Scientist: The target is a DUF2147 domain-containing protein from Alphaproteobacteria, and this sequence may be only one domain of it. Target: MVRTLLVSAALAFGAAGAAHAAEPIVGNWKTASGATAEIAPCGGAFCVTLKTGKHAGKRIGNLAGTAGSYSGEITDPESDKTYSGSGSVDGNSLKMKGCVLKVLCKSQTWTRL
The binder is a nanobody of 117 residues. Starting design: QVQLQESGGGLVQPGGSLRLSCAASGSTSNIGIMGWYRQAPGKQREPVAISMRSGDAFYAEPVKGRFTISRDNAQNKVYLQMNSLKPEDTAVYYCWLEFKRSKAESWGQGTQVTVSS

Co-folded model of the target and the binder:
């Protein structure tokens, strides 16, 4: 986790607000299918939106958490079925986990773009 | 209306293997998810594994790495390969499906799996 804090010294970075948006899940990720997913802050959580592929523009997740560990819901864009979901960030890898019937779970690894 | 018929249950020693099969017949054109639940004596029926029509598979934690679900969409069959069986796996195993649009469920009659200690 890298945070940039700006002090009034000679640093070139802008207002302190940018330093507070940097959770490790934020950014663009290559999904297991090869599509690009953007994860960005939304309403106190992180929204997962597909940016490429036949479902481009579709929000497929809403995850909450901090410091590389997140949970919420993930939607399969083919069926529109929503699963309980979680994400764990380890550097440039995001392990996404989706569950059906609450207890039947499966994982994928997404890579940072 | 869909009927589900399980087969392949039986008695096996710990560490052994069984393969369950389930065939769906009747009005099968709108089958979505197929899978397996189990119910041990004195316990609630619990989900074990499911297969999406795409072949994507999901498993309960106690069976991961030991059980494998597969399905044949052309024949409307679903299978459960059970390896490294434990006494805790002793239960009646039920074939189950959910229809794509209505989300209605259908259940088999169940097949007994007994893992003797």
């Amino acid at each position: 986790m890298v945070r940039t804090l700006l002090v009034s010294a000679a640093l070139a970075f802008g207002a302190a607000g940018a330093a507070h948006a940097a959770e490790p899940i934020v950014g663009n990720w290559k999904t297991a299918s090869g599509a690009t997913a953007e994860i960005a802050p939304c309403g106190g959580a992180f929204c997962v939106t597909l940016k490429t592929g036949k479902h481009a523009g579709k929000r497929i997740g809403n995850l909450a958490g901090t410091a590389g560990s997140y949970s919420g819901e993930i939607t399969d864009p083919e069926s529109d079925k929503t699963y309980s979901g979680s994400g764990s960030v380890d550097g440039n890898s995001l392990k996404m986990k989706g569950c059906v019937l609450k207890v039947l779970c499966k994982s994928q690894t997404w890579t940072r773009l | 209306q869909v009927q589900l018929q399980e087969s392949g249950g039986g008695l096996v020693q710990p560490g052994g293997s069984l393969r369950l099969s389930c065939a769906a017949s009747g009005s099968t054109s709108n089958i979505g998810i197929m899978g397996w639940y189990r119910q041990a004596p004195g316990k609630q029926r619990e989900p074990v594994a499911i297969s999406m029509r795409s072949g994507d598979a999901f498993y309960a934690e106690p069976v991961k790495g030991r059980f494998t679900i597969s399905r044949d969409n052309a024949q409307n069959k679903v299978y459960l390969q059970m390896n490294s069986l434990k006494p805790e796996d002793t239960a009646v195993y039920y074939c189950w499906l959910e229809f794509k649009r209505s989300k209605a469920e259908s259940w088999g009659q169940g097949t007994q799996v007994t893992v003797s200690s």
What does the binding site look like?

Colleague: It mixes strands and loops. The target offers a greasy patch, Val100, Leu101, Val103 and Leu104, with Cys105 beside it. Around that lie Tyr83, two positive residues, Lys81 and Lys106, and the acidic Asp76, Glu78 and Asp80. In the starting model, the binder's Tyr37 and Pro47, both framework residues, cover part of the patch, and Lys64 hydrogen-bonds to the backbone of Cys105. Numbering simply runs along each chain, so it won't match standard antibody schemes.

Scientist: Has any of this been measured?

Colleague: No. Every structure and every outcome here comes from a prediction model, and nobody has collected binding data.

Scientist: Then round one is M52F, in CDR2. What does the old residue do?

Colleague: Met52 rests against the target's Tyr83. With Phe there, the design ranks about level with the start, which remains the best design so far. Phe52 still meets Tyr83 and also reaches the target's Lys81 and Val100. Presumably one greasy side chain simply stands in for another.

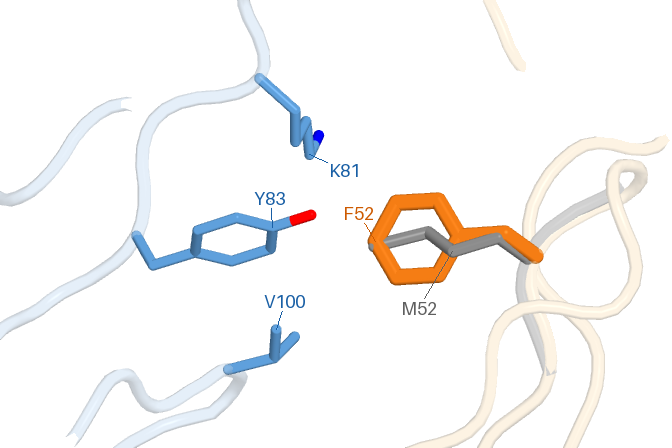
M52F in close-up, with the old side chain in gray, the new one in orange and the target's Lys81, Tyr83 and Val100 in blue. Only one of the repeated predictions is pictured each time, with dashes for its possible hydrogen bonds; the text counts only contacts that most of the models share.

Scientist: Next is I33Y + I50Y, one substitution in CDR1 and one in CDR2. Both swap Ile for a larger, partly polar ring.

Colleague: Ile33 lies on the target's Lys81, and Ile50 on its Val100 and Leu104. Predicted affinity decreases by a large margin, so the start is kept. The model isn't sure where either Tyr sits, so there are no new contacts to read. Bulk in a space that fits Ile is a plausible cause, but this round can't divide the blame.

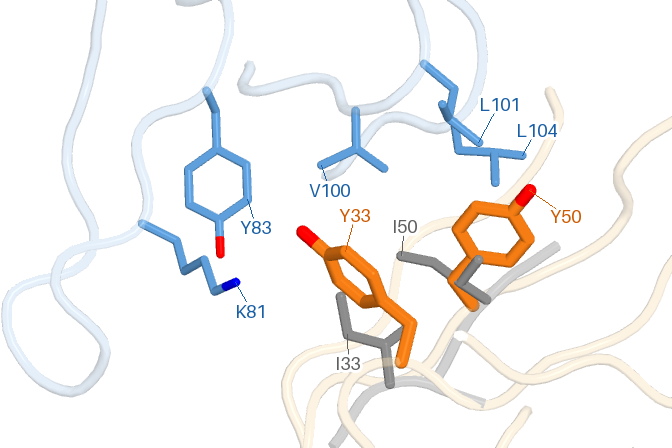
I33Y + I50Y in close-up, with the target's Lys81, Tyr83, Val100, Leu101 and Leu104.

Scientist: Round three is Y59W, at the end of CDR2.

Colleague: Tyr59 pairs with the target's Cys105, backbone to backbone. The Trp variant scores below the best design so far, which stays the start. Trp59 has no reliable placement. Its extra size may be the trouble, though no contact shows it.

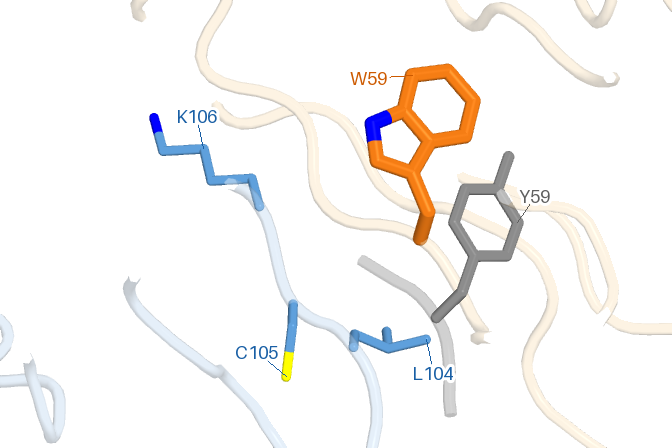
Y59W in close-up, with the target's Leu104, Cys105 and Lys106.

Scientist: What about a gentler change there, A57S + Y59F? Phe is Tyr without its hydroxyl.

Colleague: Ala57 only grazes the target's Lys106, while Tyr59 has that backbone bond to Cys105. Computed binding hardly moves, and the start remains the reference. Ser57 still grazes Lys106, and Phe59 keeps the backbone bond. That suggests Tyr59's hydroxyl contributes little.

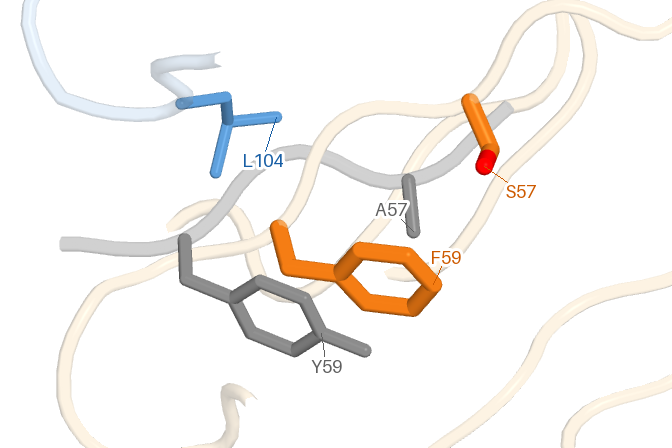
A57S + Y59F in close-up, with the target's Leu104.

Scientist: And A57S alone?

Colleague: Again the old residue makes only that slight touch on Lys106. The variant ranks about the same, so nothing is carried forward. Ser57 touches Lys106 just as lightly, and the binder's Ser54 now sits against the target's Glu78. A small side chain replacing another at the edge probably changes little.

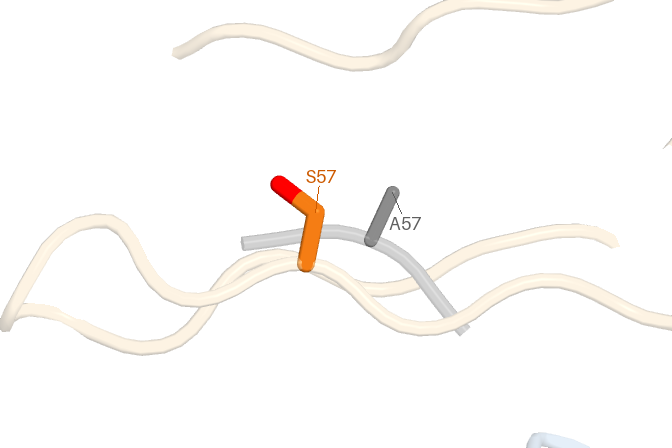
A57S in close-up, with no target residue near enough to be drawn.

Scientist: Round six is D56E + Y59N. The first keeps the negative charge; the second trades a ring for a small polar group.

Colleague: Asp56 forms a salt bridge with the target's Lys106, and Tyr59 has its backbone bond to Cys105. This pair ranks worse, leaving the start in place. Neither new residue is placed with confidence. Asn59 gives up greasy surface, which may hurt, but the pair can't show which substitution matters.

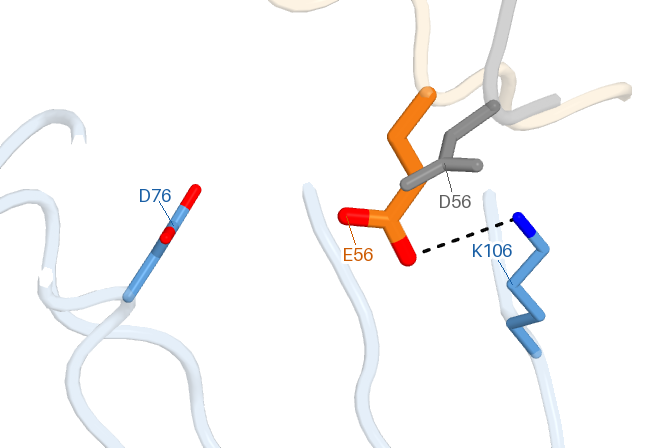
D56E in close-up, with the target's Asp76 and Lys106.

Scientist: Then F58H, still in CDR2.

Colleague: Phe58 is a busy residue, lying across the target's Val100, Leu104, Cys105 and Lys106. With His, computed binding goes down, and the start is retained. The pose of His58 is uncertain. A more polar ring is likely a poorer match for Val100 and Leu104.

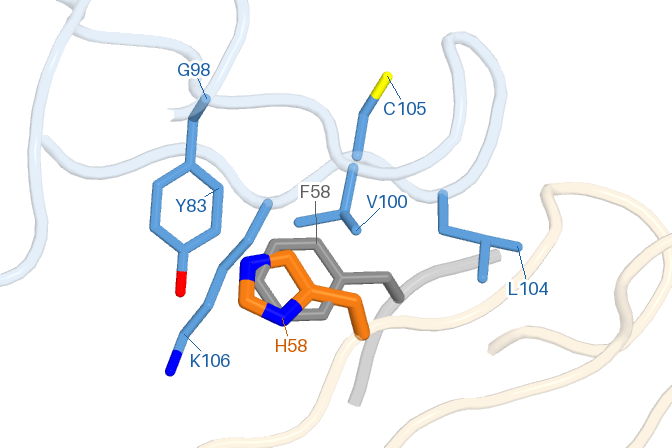
F58H in close-up, with the target's Tyr83, Gly98, Val100, Leu104, Cys105 and Lys106.

Scientist: D56T removes the charge from position 56. Does that matter?

Colleague: Asp56 is the partner of the target's Lys106. The Thr variant scores below the best design so far, so Asp56 stays. The model can't settle Thr56. Since Thr is uncharged, it can't form a salt bridge with Lys106, and that is the likeliest reason.

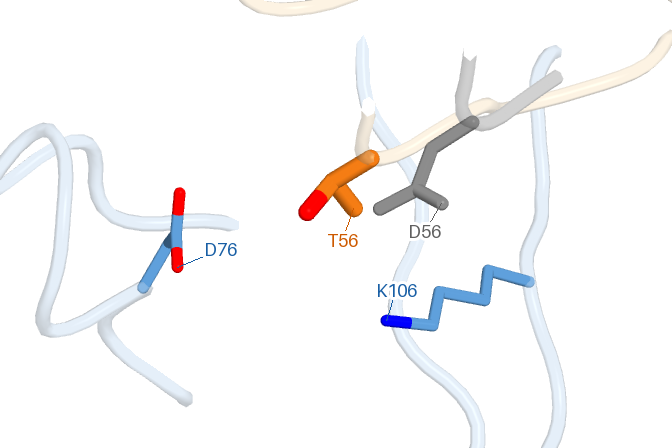
D56T in close-up, with the target's Asp76 and Lys106.

Scientist: Round nine tests I50Y by itself.

Colleague: Ile50 sits on the target's Val100 and Leu104. Predicted affinity decreases, though less steeply than when I33Y came along too. The start holds its place. Tyr50 has no dependable pose. So I50Y is unfavorable alone, probably through size or polarity, and I33Y seems to add to the loss.

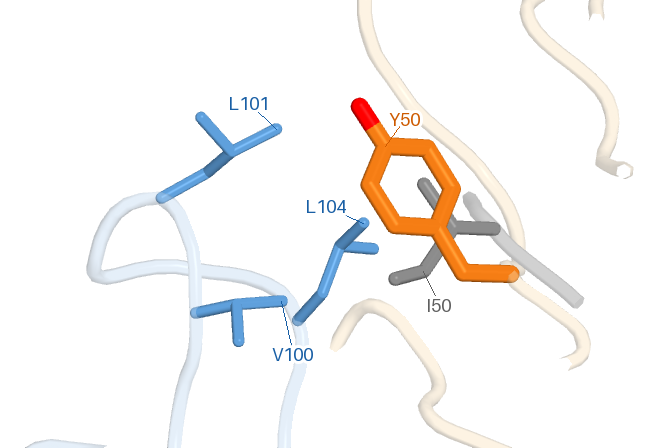
I50Y in close-up, with the target's Val100, Leu101 and Leu104.

Scientist: Could two Trp residues cover more of the patch? That's I50W + M52W.

Colleague: They would replace Ile50, on Val100 and Leu104, and Met52, on Tyr83. The double variant ranks far worse, and the start is kept. Neither Trp is confidently placed. Crowding at position 50 would fit the Tyr result, but W52 is never tried alone, so its share is unknown.

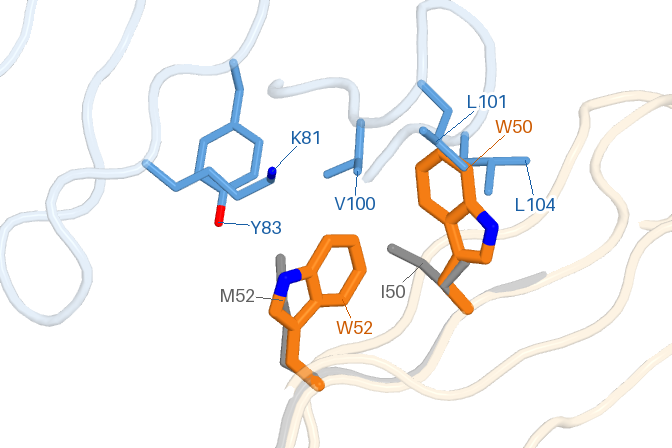
I50W + M52W in close-up, with the target's Lys81, Tyr83, Val100, Leu101 and Leu104.

Scientist: Now D56P + A57P, two prolines in a row.

Colleague: At stake are Asp56's salt bridge with the target's Lys106 and Ala57's light touch on the same residue. Computed binding drops sharply, so both old residues stay. The model commits to no position for either proline. The charge at 56 is gone, and proline also stiffens the backbone; either could contribute.

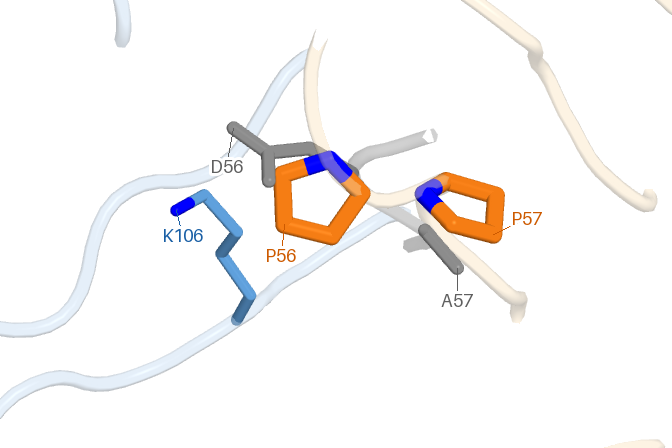
D56P + A57P in close-up, with the target's Lys106.

Scientist: I33G + I50N goes the other way on size, with one side chain removed and one made polar.

Colleague: Ile33 covers the target's Lys81, and Ile50 covers Val100 and Leu104. The pair scores far below the best design so far, which is still the start. Both new residues lack a trustworthy pose. Lost greasy surface is the natural inference, with the blame shared until someone separates them.

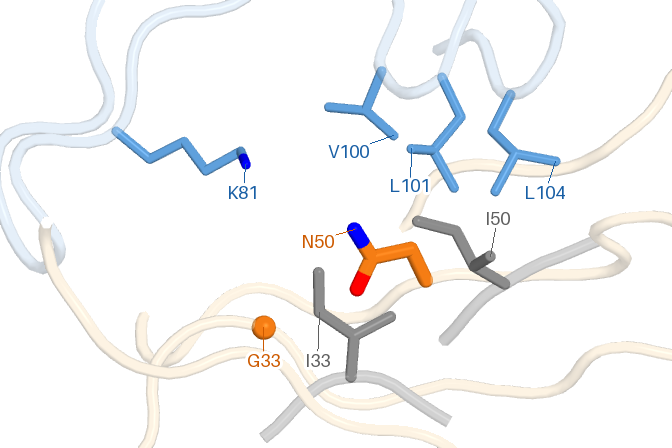
I33G + I50N in close-up, with the target's Lys81, Val100, Leu101 and Leu104.

Scientist: What of D56K + Y59W, which reverses the charge at 56?

Colleague: Asp56 bridges to the target's Lys106, and Tyr59 bonds to Cys105 through the backbone. The variant ranks worse, and the start carries on. No firm pose emerges for Lys56 or Trp59. Lys facing Lys106 should repel, but Y59W is already unfavorable alone, so the cost of D56K isn't isolated.

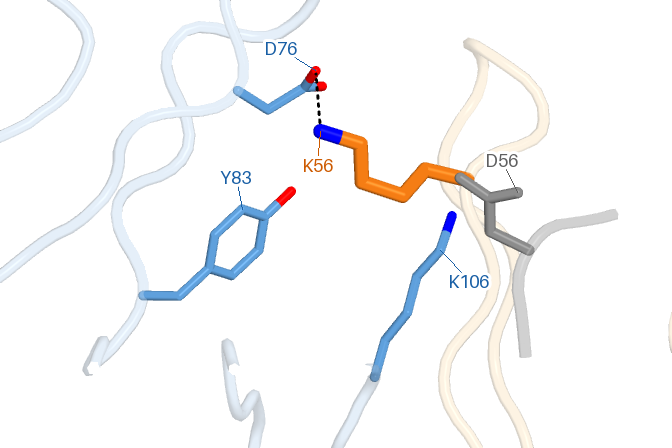
D56K in close-up, with the target's Asp76, Tyr83 and Lys106.

Scientist: F58A + Y59S trims two neighboring rings.

Colleague: Phe58 spans Val100, Leu104, Cys105 and Lys106 on the target, beside Tyr59's backbone bond to Cys105. Predicted affinity decreases, and neither substitution is kept. The model is unsure of both small residues. They offer much less surface to the patch, which probably matters, though not in known proportions.

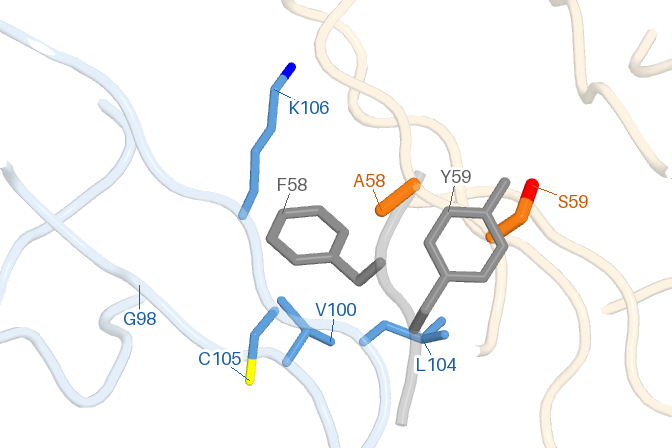
F58A + Y59S in close-up, with the target's Gly98, Val100, Leu104, Cys105 and Lys106.

Scientist: Round fifteen moves to CDR3, with E98Q + K103P.

Colleague: Glu98 forms a salt bridge with the target's Lys81, while Lys103 puts a second positive charge near it. The variant comes out roughly even, so the start stays. Gln98 hydrogen-bonds to Lys81 and lies against it, and Pro103 just brushes it. Elsewhere, Trp96 meets Leu101 and Arg101 pairs with Asp80. Losing an attraction and a repulsion together may balance out.

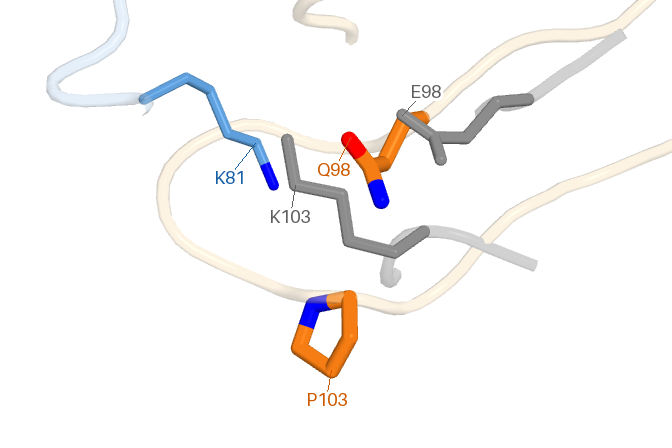
E98Q + K103P in close-up, with the target's Lys81.

Scientist: Next, D56E + F58I: the same charge on a longer arm, and a greasy side chain without the ring.

Colleague: Asp56 holds Lys106, and Phe58 covers Val100, Leu104, Cys105 and Lys106. Computed binding is about unchanged, and the start remains the reference. Glu56 keeps the salt bridge but also nears the target's Asp76, a like charge. Ile58 rests on Tyr83, Leu104 and Cys105, while Tyr59 loses its backbone bond. Retained charge and greasiness probably explain the tolerance.

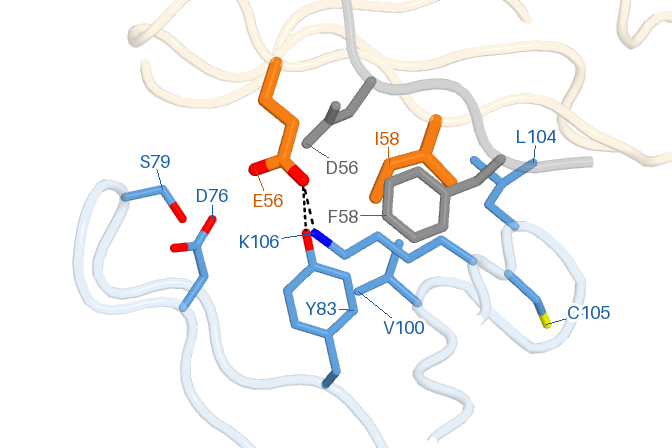
D56E + F58I in close-up, with the target's Asp76, Ser79, Tyr83, Val100, Leu104, Cys105 and Lys106.

Scientist: Y59L puts a compact greasy side chain at position 59. What happens?

Colleague: Tyr59 has the backbone bond to Cys105. With Leu, the design ranks far better and becomes the best design so far, so Leu59 is carried forward. The bond disappears, and Leu59 only skims Val103, Leu104 and Cys105. Meanwhile Met52 reaches Asp76, and Arg53 lies on Glu78 and bonds to Ser79 through its backbone. A compact nonpolar residue may suit this spot, but such light contacts don't fully explain so large a gain.

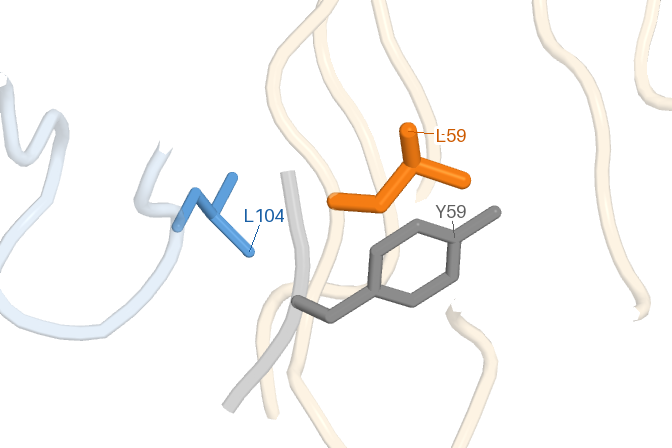
Y59L in close-up, with the target's Leu104.

Scientist: On top of Leu59, then, E98W + K100R in CDR3.

Colleague: Glu98 bridges to the target's Lys81. Lys100 hydrogen-bonds to the backbone of Glu78 and lies on Asp80. The pair ranks better than the Y59L design and replaces it. Trp98 now covers Asp80 and Lys81, and Arg100 rests on Ser79. Gly32 and Ala57 gain backbone bonds to Ser79 and Lys106, while Ser54 and Lys103 each lose a hydrogen bond. Trp's broad surface probably makes up for the lost salt bridge, but the two substitutions aren't separated.

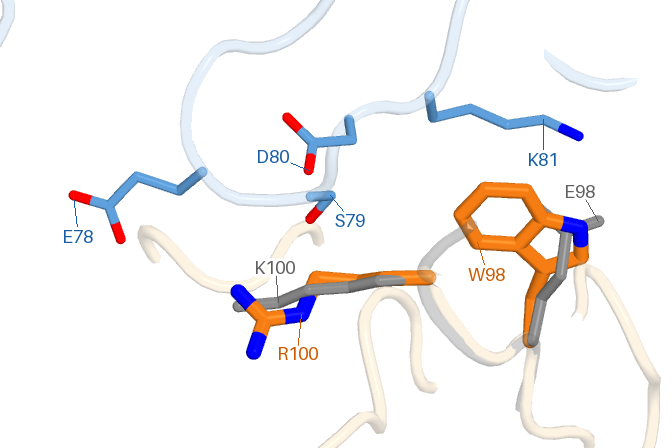
E98W + K100R in close-up, with the target's Glu78, Ser79, Asp80 and Lys81.

Scientist: So where does the design end up?

Colleague: The overall best carries Y59L + E98W + K100R and ranks far better than the start, with a confidently predicted interface. Final design: QVQLQESGGGLVQPGGSLRLSCAASGSTSNIGIMGWYRQAPGKQREPVAISMRSGDAFLAEPVKGRFTISRDNAQNKVYLQMNSLKPEDTAVYYCWLWFRRSKAESWGQGTQVTVSS

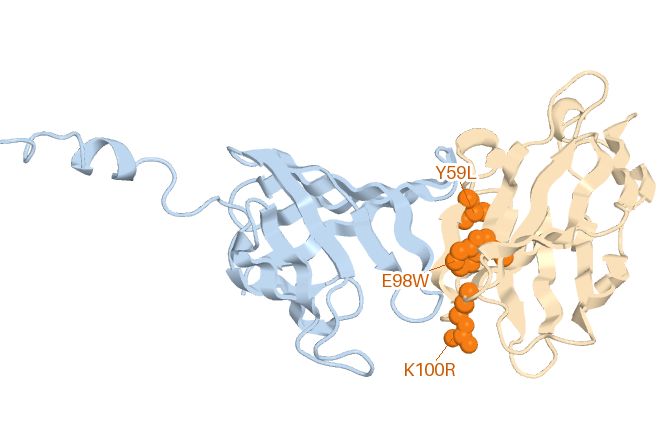
The whole final complex, with the target in pale blue, the binder in pale orange and the side chains that differ from the start as orange spheres.

Scientist: What does this target want from a binder?

Colleague: The predictions favor a greasy CDR2 center against Val100 and Leu104. Keep Ile at 50: Tyr is unfavorable alone, and Trp and Asn appear only in losing pairs. Position 58 wants a sizable nonpolar side chain; Phe serves, Ile is tolerated beside D56E, and His is worse. At 59, choose Leu. Phe looks neutral and Trp too big, while Asn and Ser fare badly in company.

At 56, keep an acid for Lys106. Asp works, Glu passes in one pair, and uncharged Thr loses. Position 52 accepts Met or Phe. Ile33 is best left alone, though its replacements were only tried alongside changes at 50. In CDR3, Trp98 with Arg100 is favored over Lys81, Ser79 and Asp80, as a pair. Avoid polar or oversized residues against the greasy patch, and avoid giving up the negative charge that faces Lys106.